# Reviewing nanobody mutations against a FlgD/Vpr Ig-like domain

A lysine sits on a strand near the end of the target chain, its long, positively charged side chain set among leucines and a valine. It belongs to a FlgD/Vpr Ig-like domain-containing protein from a Gemmatimonadota bacterium, and the sequence used here may be just one domain of that protein.

Target sequence: MHANAPNPFNAETIISFDLPDAGEARLAVFNLAGQQVAQLIDRPLDAGHHTYRWNARTDDGRPLATGVYLYRLEALGMIRSGKRLLLR

The binder is a nanobody (VHH) of 118 residues.

Starting sequence: QVQLQESGGGLVQAGGSLRLSCAASGYTDGIDVMGWYRQAPGKEREFVAAIDDDGRTVYADSVKGRFTISRDNAKNTVYLQMNSLKPEDTAVYYCAAVILKPPISIYWGQGTQVTVSS

Structure prediction before any mutation:
């Protein structure tokens, strides 16, 4: 019997960041072809620590294949990028 | 600008092994992720394995336990050790490299053929 793996929503899809001030925030996810596959946040956020659990789905709700996905956070006049290694 | 050169493909019997290499050259400073994708005839390119600059790895379910990815950061080279090969593994294998510094850059190699006979 194989032990069940952790739910991928809980372990490998959590995105965390800190905002020093309140402001508009955009968080989007891209595949390696450069295509946007999800827009997770497009709204004002308060200052402080933020944690977003991404469900590894496109905006249409379809699951993403296992692969490498890149996120881009735009907030407070700054752009941050990172990688996520997604196992599905 | 980065150039990727794959090597190590070939013909092997089912159950056999191959080791692929992908060397990055050019302006390779800051490569954050390297990995492998594959494409069988008539199919879309699919993810195989990737490794980041911290050594974290991810594998497609179809290759877990049989394939191992590794990276030599000093040489900007990634390796794919493929064991217990199956005919379903037959494909062109492509190396990819990602630089996350803006603008985000993604580079692909030309591919190397792997053919697994039954």

Nothing here is measured: every structure is computed, and every change in binding reflects how a predictive model rates the candidate's interface. Residues are numbered sequentially along each chain, not by an antibody scheme. Each candidate is built on, and compared with, the template, meaning the best design so far. The first template is the starting nanobody, which has no reliably predicted position on the target.

## 1. Position 52 in CDR2

With phenylalanine in place of the binder's Asp52, the candidate ranks worse than the template. The mutation trades a small, negative side chain for a large, neutral ring. Neither version docks convincingly, so no contact accounts for the drop.

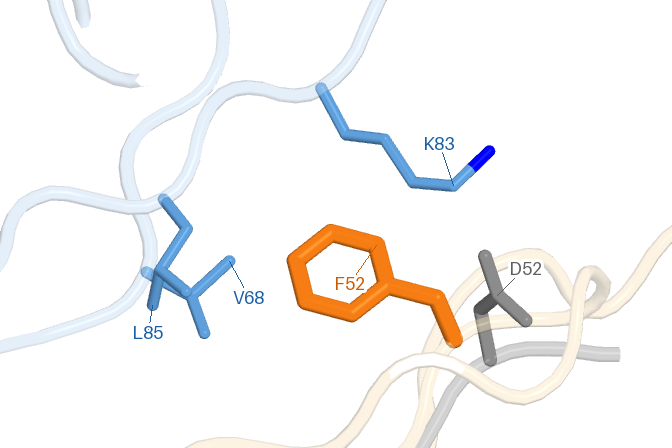
Phenylalanine in place of Asp52 is shown near target Val68, Lys83 and Leu85, with the old side chain gray, the new one orange and target residues blue. Here and below, any dashes link polar atoms that lie close in one sampled model; the text goes by what most predictions agree on, which may be fewer bonds.

## 2. Position 100 in CDR3

Asparagine in place of the binder's Leu100 leaves the ranking about the same. A polar amide replaces a hydrophobic side chain of similar size, and the placement stays uncertain. The mutation is not kept.

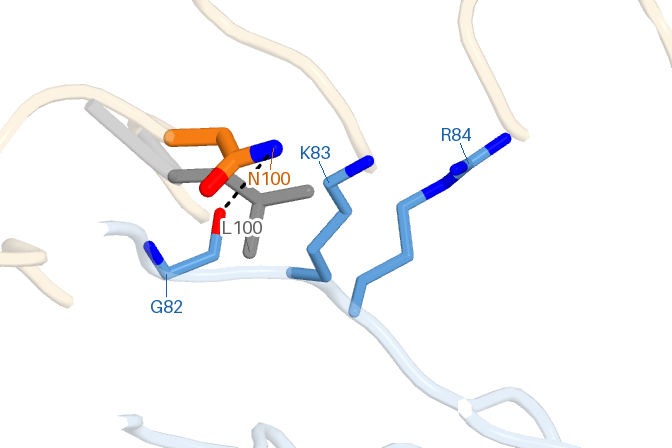
Asparagine in place of Leu100, with the old binder overlaid on the new pose, is shown beside target Gly82, Lys83 and Arg84.

## 3. Position 100 in CDR3

The candidate with tryptophan in place of Leu100 underperforms in silico. Tryptophan offers more surface to bury but also needs much more room. Bulk may be the difficulty, though there is no dependable pose to check this against.

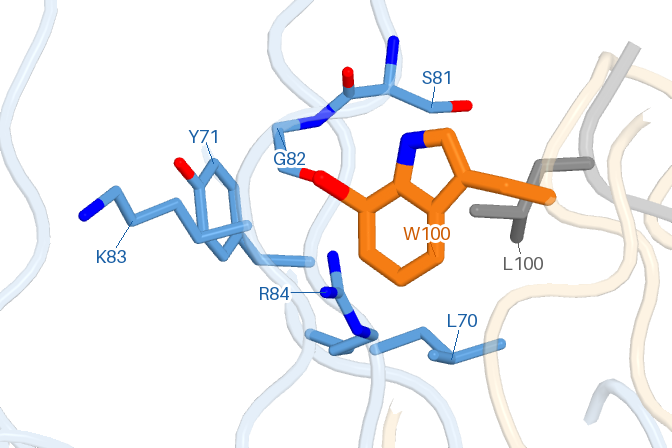
Tryptophan in place of Leu100 is shown with target Leu70, Tyr71 and Ser81 through Arg84.

## 4. Position 58 in CDR2

Phenylalanine in place of the binder's Val58 is expected to give a weaker binder. The position stays hydrophobic while a compact, branched side chain becomes a broad, flat one. The docking remains unresolved and offers no explanation.

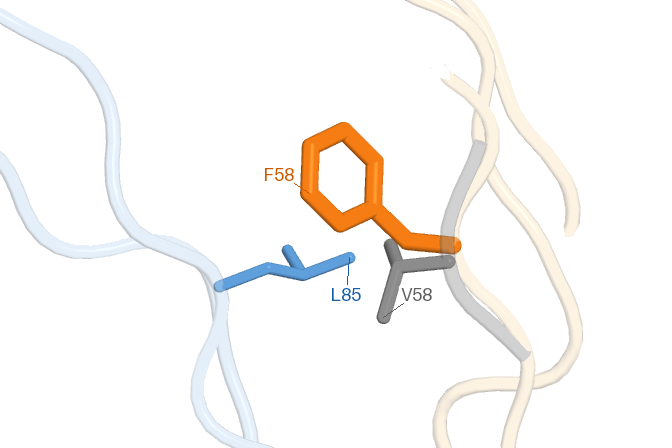
Phenylalanine in place of Val58, with the old binder superimposed on the new pose, is shown near target Leu85.

## 5. Position 58 in CDR2

Glutamate in place of Val58 also ranks worse. Burying a charge without a partner is generally costly, but the model cannot place this candidate well enough to show whether that happens. Valine stays in the template.

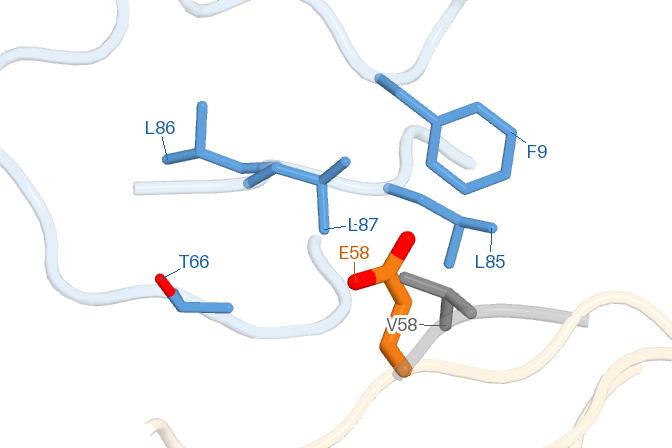
Glutamate in place of Val58 is shown with target Phe9, Thr66, Leu85, Leu86 and Leu87.

## 6. Position 59 in CDR2

With phenylalanine in place of the binder's Tyr59, predicted binding is essentially unchanged. The mutation removes only a hydroxyl group, and the nanobody still lacks a settled position. It is not carried forward.

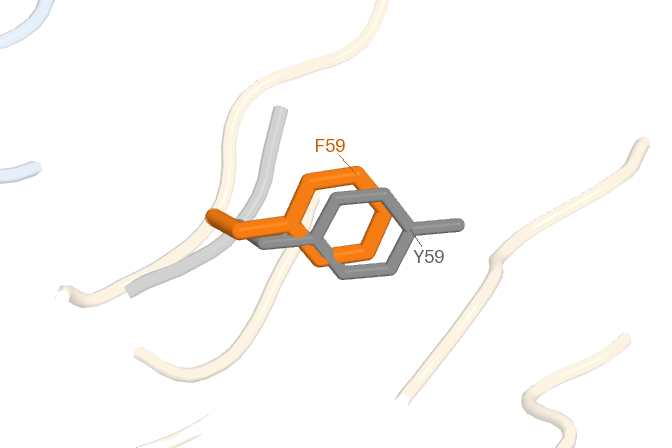
Phenylalanine in place of Tyr59 is shown with no target residue near enough to draw.

## 7. Position 52 in CDR2

Given tryptophan in place of Asp52, the nanobody is predicted to bind more weakly. Both aromatics tried here add bulk and remove a negative charge. Either change could be responsible, and the uncertain poses cannot separate them.

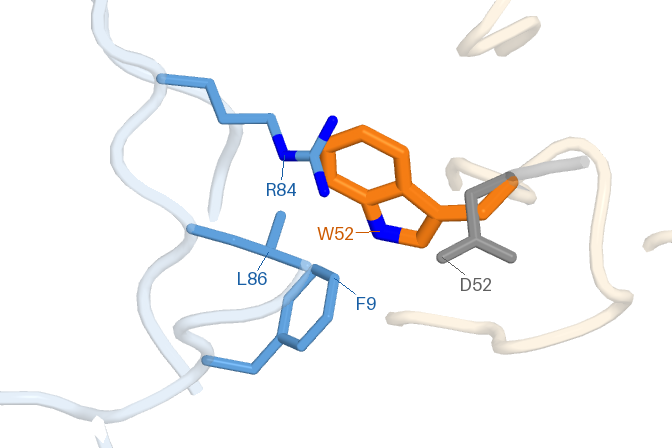
Tryptophan in place of Asp52, with the old binder overlaid on the new pose, is shown near target Phe9, Arg84 and Leu86.

## 8. Position 100 in CDR3

Tyrosine in place of Leu100 underperforms the template in silico. Again there are no trustworthy contacts to read. Since tryptophan also does worse while asparagine makes little difference, size seems to matter more than polarity at this stage.

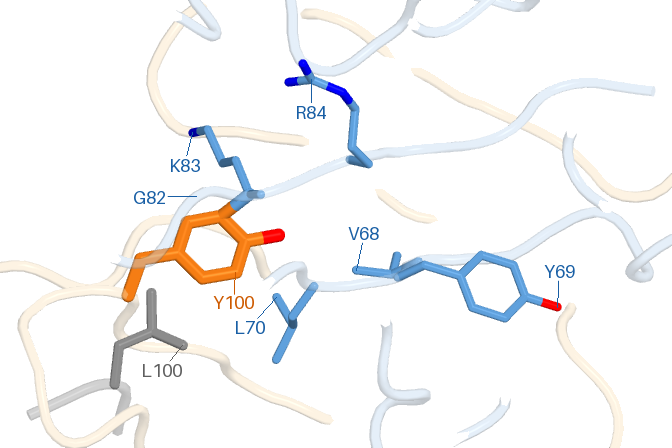
Tyrosine in place of Leu100 is shown with target Val68 through Leu70 and Gly82 through Arg84.

## 9. Positions 100 and 104 in CDR3

This candidate has aspartate in place of Leu100 and alanine in place of Ile104, and it ranks about level with the template. The binder loop loses hydrophobic surface and gains a charge, without finding a clear pose. The separate effects are unknown, and neither mutation is kept.

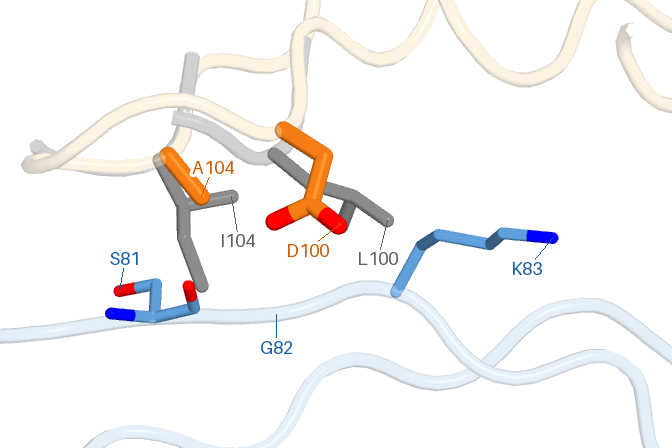
Aspartate in place of Leu100 and alanine in place of Ile104, with the old binder superimposed on the new pose, are shown by target Ser81, Gly82 and Lys83.

## 10. Position 104 in CDR3

Proline in place of Ile104 makes no appreciable difference in silico. Proline restricts the backbone and can stiffen a loop, but the docking here stays ambiguous. The template keeps isoleucine.

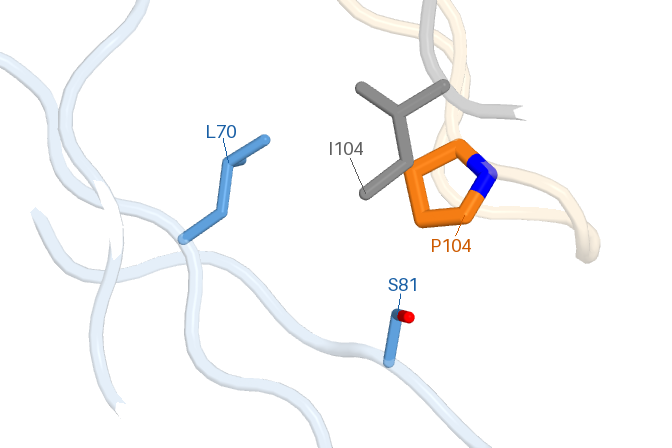
Proline in place of Ile104 is shown near target Leu70 and Ser81.

## 11. Position 106 in CDR3

With glutamate in place of the binder's Ile106, the candidate is expected to be a weaker binder. A hydrophobic side chain gives way to one that prefers water. Lost packing is a possible cause, but neither pose is firm enough to show it.

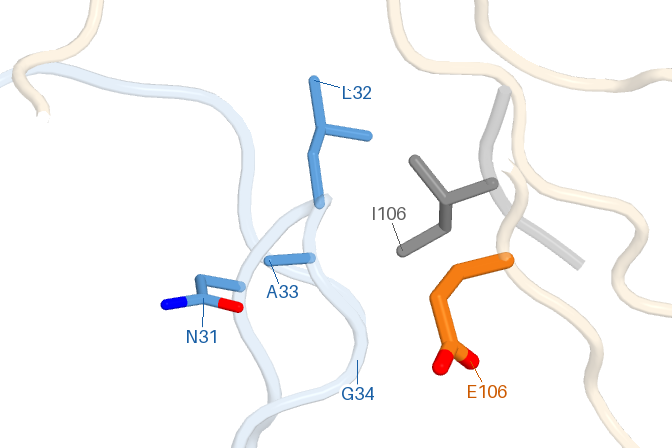
Glutamate in place of Arg-free CDR3 residue Ile106 is shown with target Asn31, Leu32, Ala33 and Gly34.

## 12. Position 56 in CDR2

Asparagine in place of the binder's Arg56 ranks far better and becomes the template. The nanobody now has a credible pose, in which Asn56 rests against Pro8 in a target loop.

That modest contact seems unlikely to explain so large a gain alone. Removing arginine may matter as much, since its long, positive side chain could crowd the loop or be repelled by the target's Lys83. With no reliable earlier pose, this remains an inference.

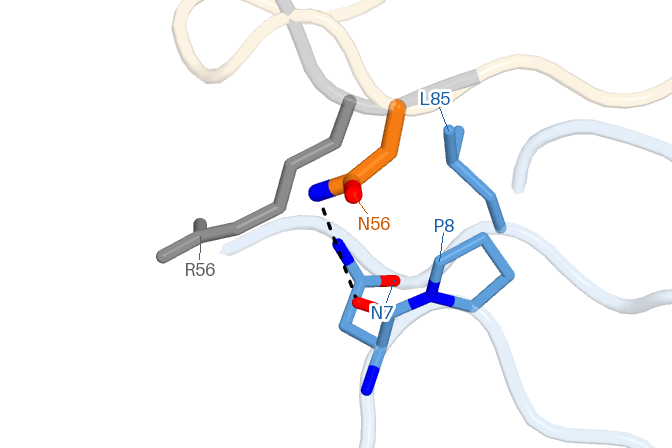
Asparagine in place of Arg56 is shown with target Asn7, Pro8 and Leu85.

## 13. Position 103 in CDR3

With aspartate in place of the binder's Pro103, the candidate is predicted to bind more tightly, and the mutation is carried forward. Proline has no consistent contact with the target. Aspartate forms a salt bridge with target Arg72 and lies against Ile79.

The loop gives something up in exchange. The backbone of binder Leu100 loses its hydrogen bond to target Ser81, and binder Pro102 no longer touches Ile79. The new charge pair plausibly outweighs these losses, though freeing the backbone from proline may also help.

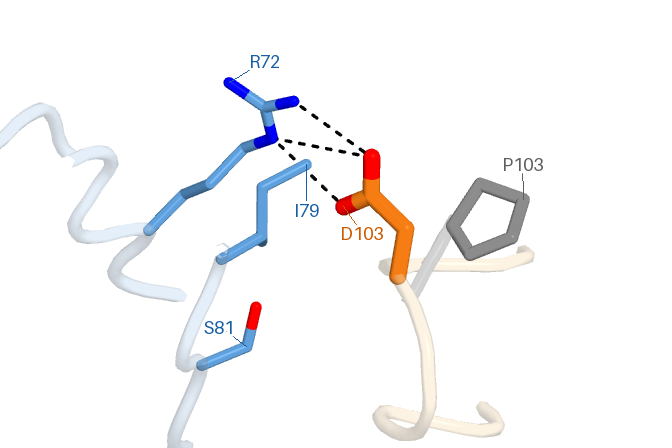
Aspartate in place of Pro103 is shown with target Arg72, Ile79 and Ser81.

## 14. Positions 33 in CDR1 and 58 in CDR2

Threonine in place of Val33, together with isoleucine in place of Val58, outperforms the template in silico. Both binder mutations are kept.

Val58 already meets target Pro8, Leu85 and Leu87. Isoleucine, a carbon larger, holds those contacts and also reaches Gly67 and Leu86. This largely nonpolar patch appears to suit a branched aliphatic residue, consistent with the poorer showing of phenylalanine and glutamate on the starting template.

At position 33, valine touches target Val68 and Lys83, whereas the more polar threonine keeps only Val68. Next to it, binder Asp32 now leans on Lys83 and forms a salt bridge with it. The gain could come from fuller packing, the new charge pair or both, so neither mutation can take the credit alone.

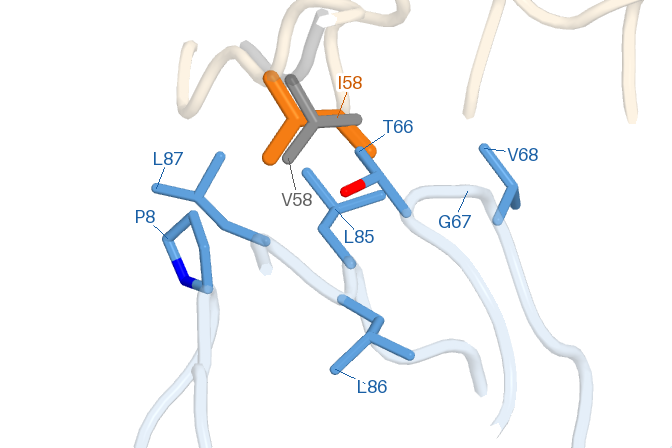
Isoleucine in place of Val58 is shown with target Pro8, Thr66 through Val68 and Leu85 through Leu87.

## 15. Positions 98 and 103 in CDR3

Methionine in place of Val98, combined with glutamine in place of Asp103, is expected to make a far weaker binder. Val98 sits against target Leu32 and Leu70. The longer methionine keeps Leu70 but leaves Leu32 for Val68 and Lys83. Neutral glutamine loses the salt bridge to target Arg72 and the contact with Ile79, and finds no lasting partner.

Elsewhere, binder Ile58 parts from target Leu86, and binder Leu100 from Ser81. The broken charge pair is a likely contributor, given the gain in candidate 13, but methionine may also disturb the fit. Both mutations are discarded.

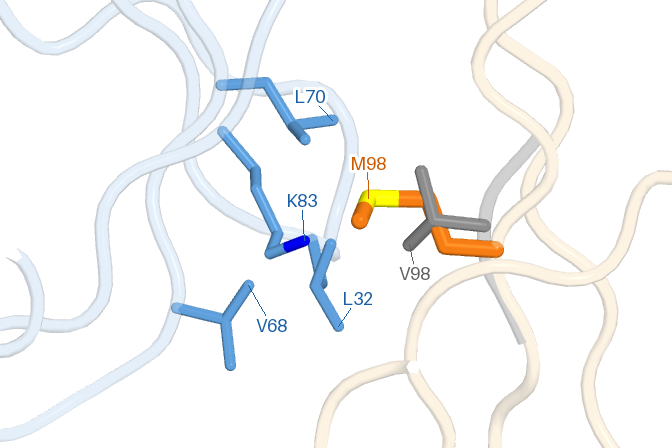
Methionine in place of Val98 is shown with target Leu32, Val68, Leu70 and Lys83.

## 16. Position 100 in CDR3

Phenylalanine in place of Leu100 ranks far worse. Leucine lies against target Ser81 and Gly82. The ring keeps Gly82, leaves Ser81 and spreads onto Leu70, Lys83 and Arg84, and the nanobody shifts on the target.

Binder Asp32 moves its packing and salt bridge from Lys83 to Arg84. Binder Asp52 also comes against Arg84 and loses its hydrogen bond to target Asn7. The ring thus touches more of the target, but apparently displaces a better arrangement. Excess bulk would also fit the earlier results with tryptophan and tyrosine. The template keeps leucine.

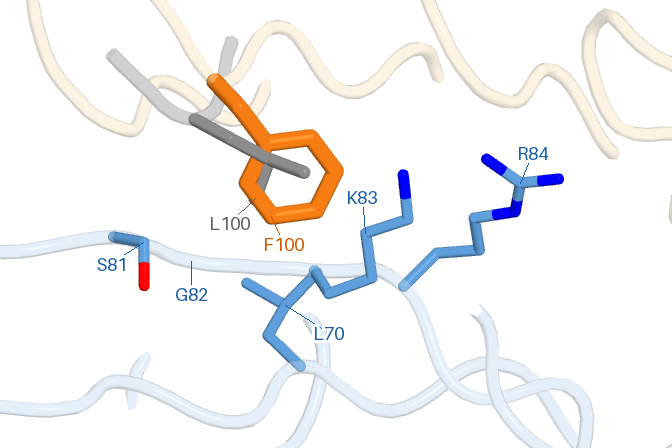
Phenylalanine in place of Leu100 is shown with target Leu70 and Ser81 through Arg84.

## The best design

Candidate 14 is the best overall. It carries threonine in place of Val33, asparagine in place of Arg56, isoleucine in place of Val58 and aspartate in place of Pro103. It ranks far better than the starting nanobody, and its interface is predicted with confidence.

Final sequence: QVQLQESGGGLVQAGGSLRLSCAASGYTDGIDTMGWYRQAPGKEREFVAAIDDDGNTIYADSVKGRFTISRDNAKNTVYLQMNSLKPEDTAVYYCAAVILKPDISIYWGQGTQVTVSS

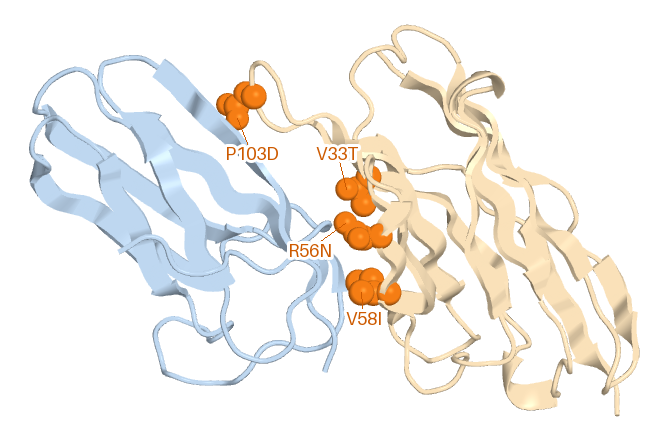
The whole final complex is shown with the target pale blue, the binder pale orange and the side chains that differ from the start as orange spheres.

## What this target wants

The predictions favor acidic side chains facing the target's Lys83 and Arg72. Binder Asp32, Asp52 and Asp53 form salt bridges with Lys83, and Asp52 also hydrogen-bonds to target Asn7. Binder Asp103 pairs with Arg72.

Around those charges, the models favor moderately sized hydrophobic residues. Binder Ile58 covers the patch around target Pro8, Leu85 and Leu87, with the small, neutral Asn56 also on Pro8. Binder Val98 and Ile106 bridge target Leu32 and Leu70, while Leu100 and Ile104 lie along the strand at Ser81. Binder Thr33 meets target Val68. The framework contributes too, with Tyr37 and Trp108 on target Leu32 and Phe47 on Thr66 and Gly67, although these were never varied.

The predictions most clearly disfavor arginine at binder position 56 and aromatic rings at 100. They also disfavor methionine at 98 combined with glutamine at 103. Aromatics at 52 or 58 and glutamate at 58 or 106 rank worse as well, but that evidence comes from candidates without a reliable pose and deserves less weight.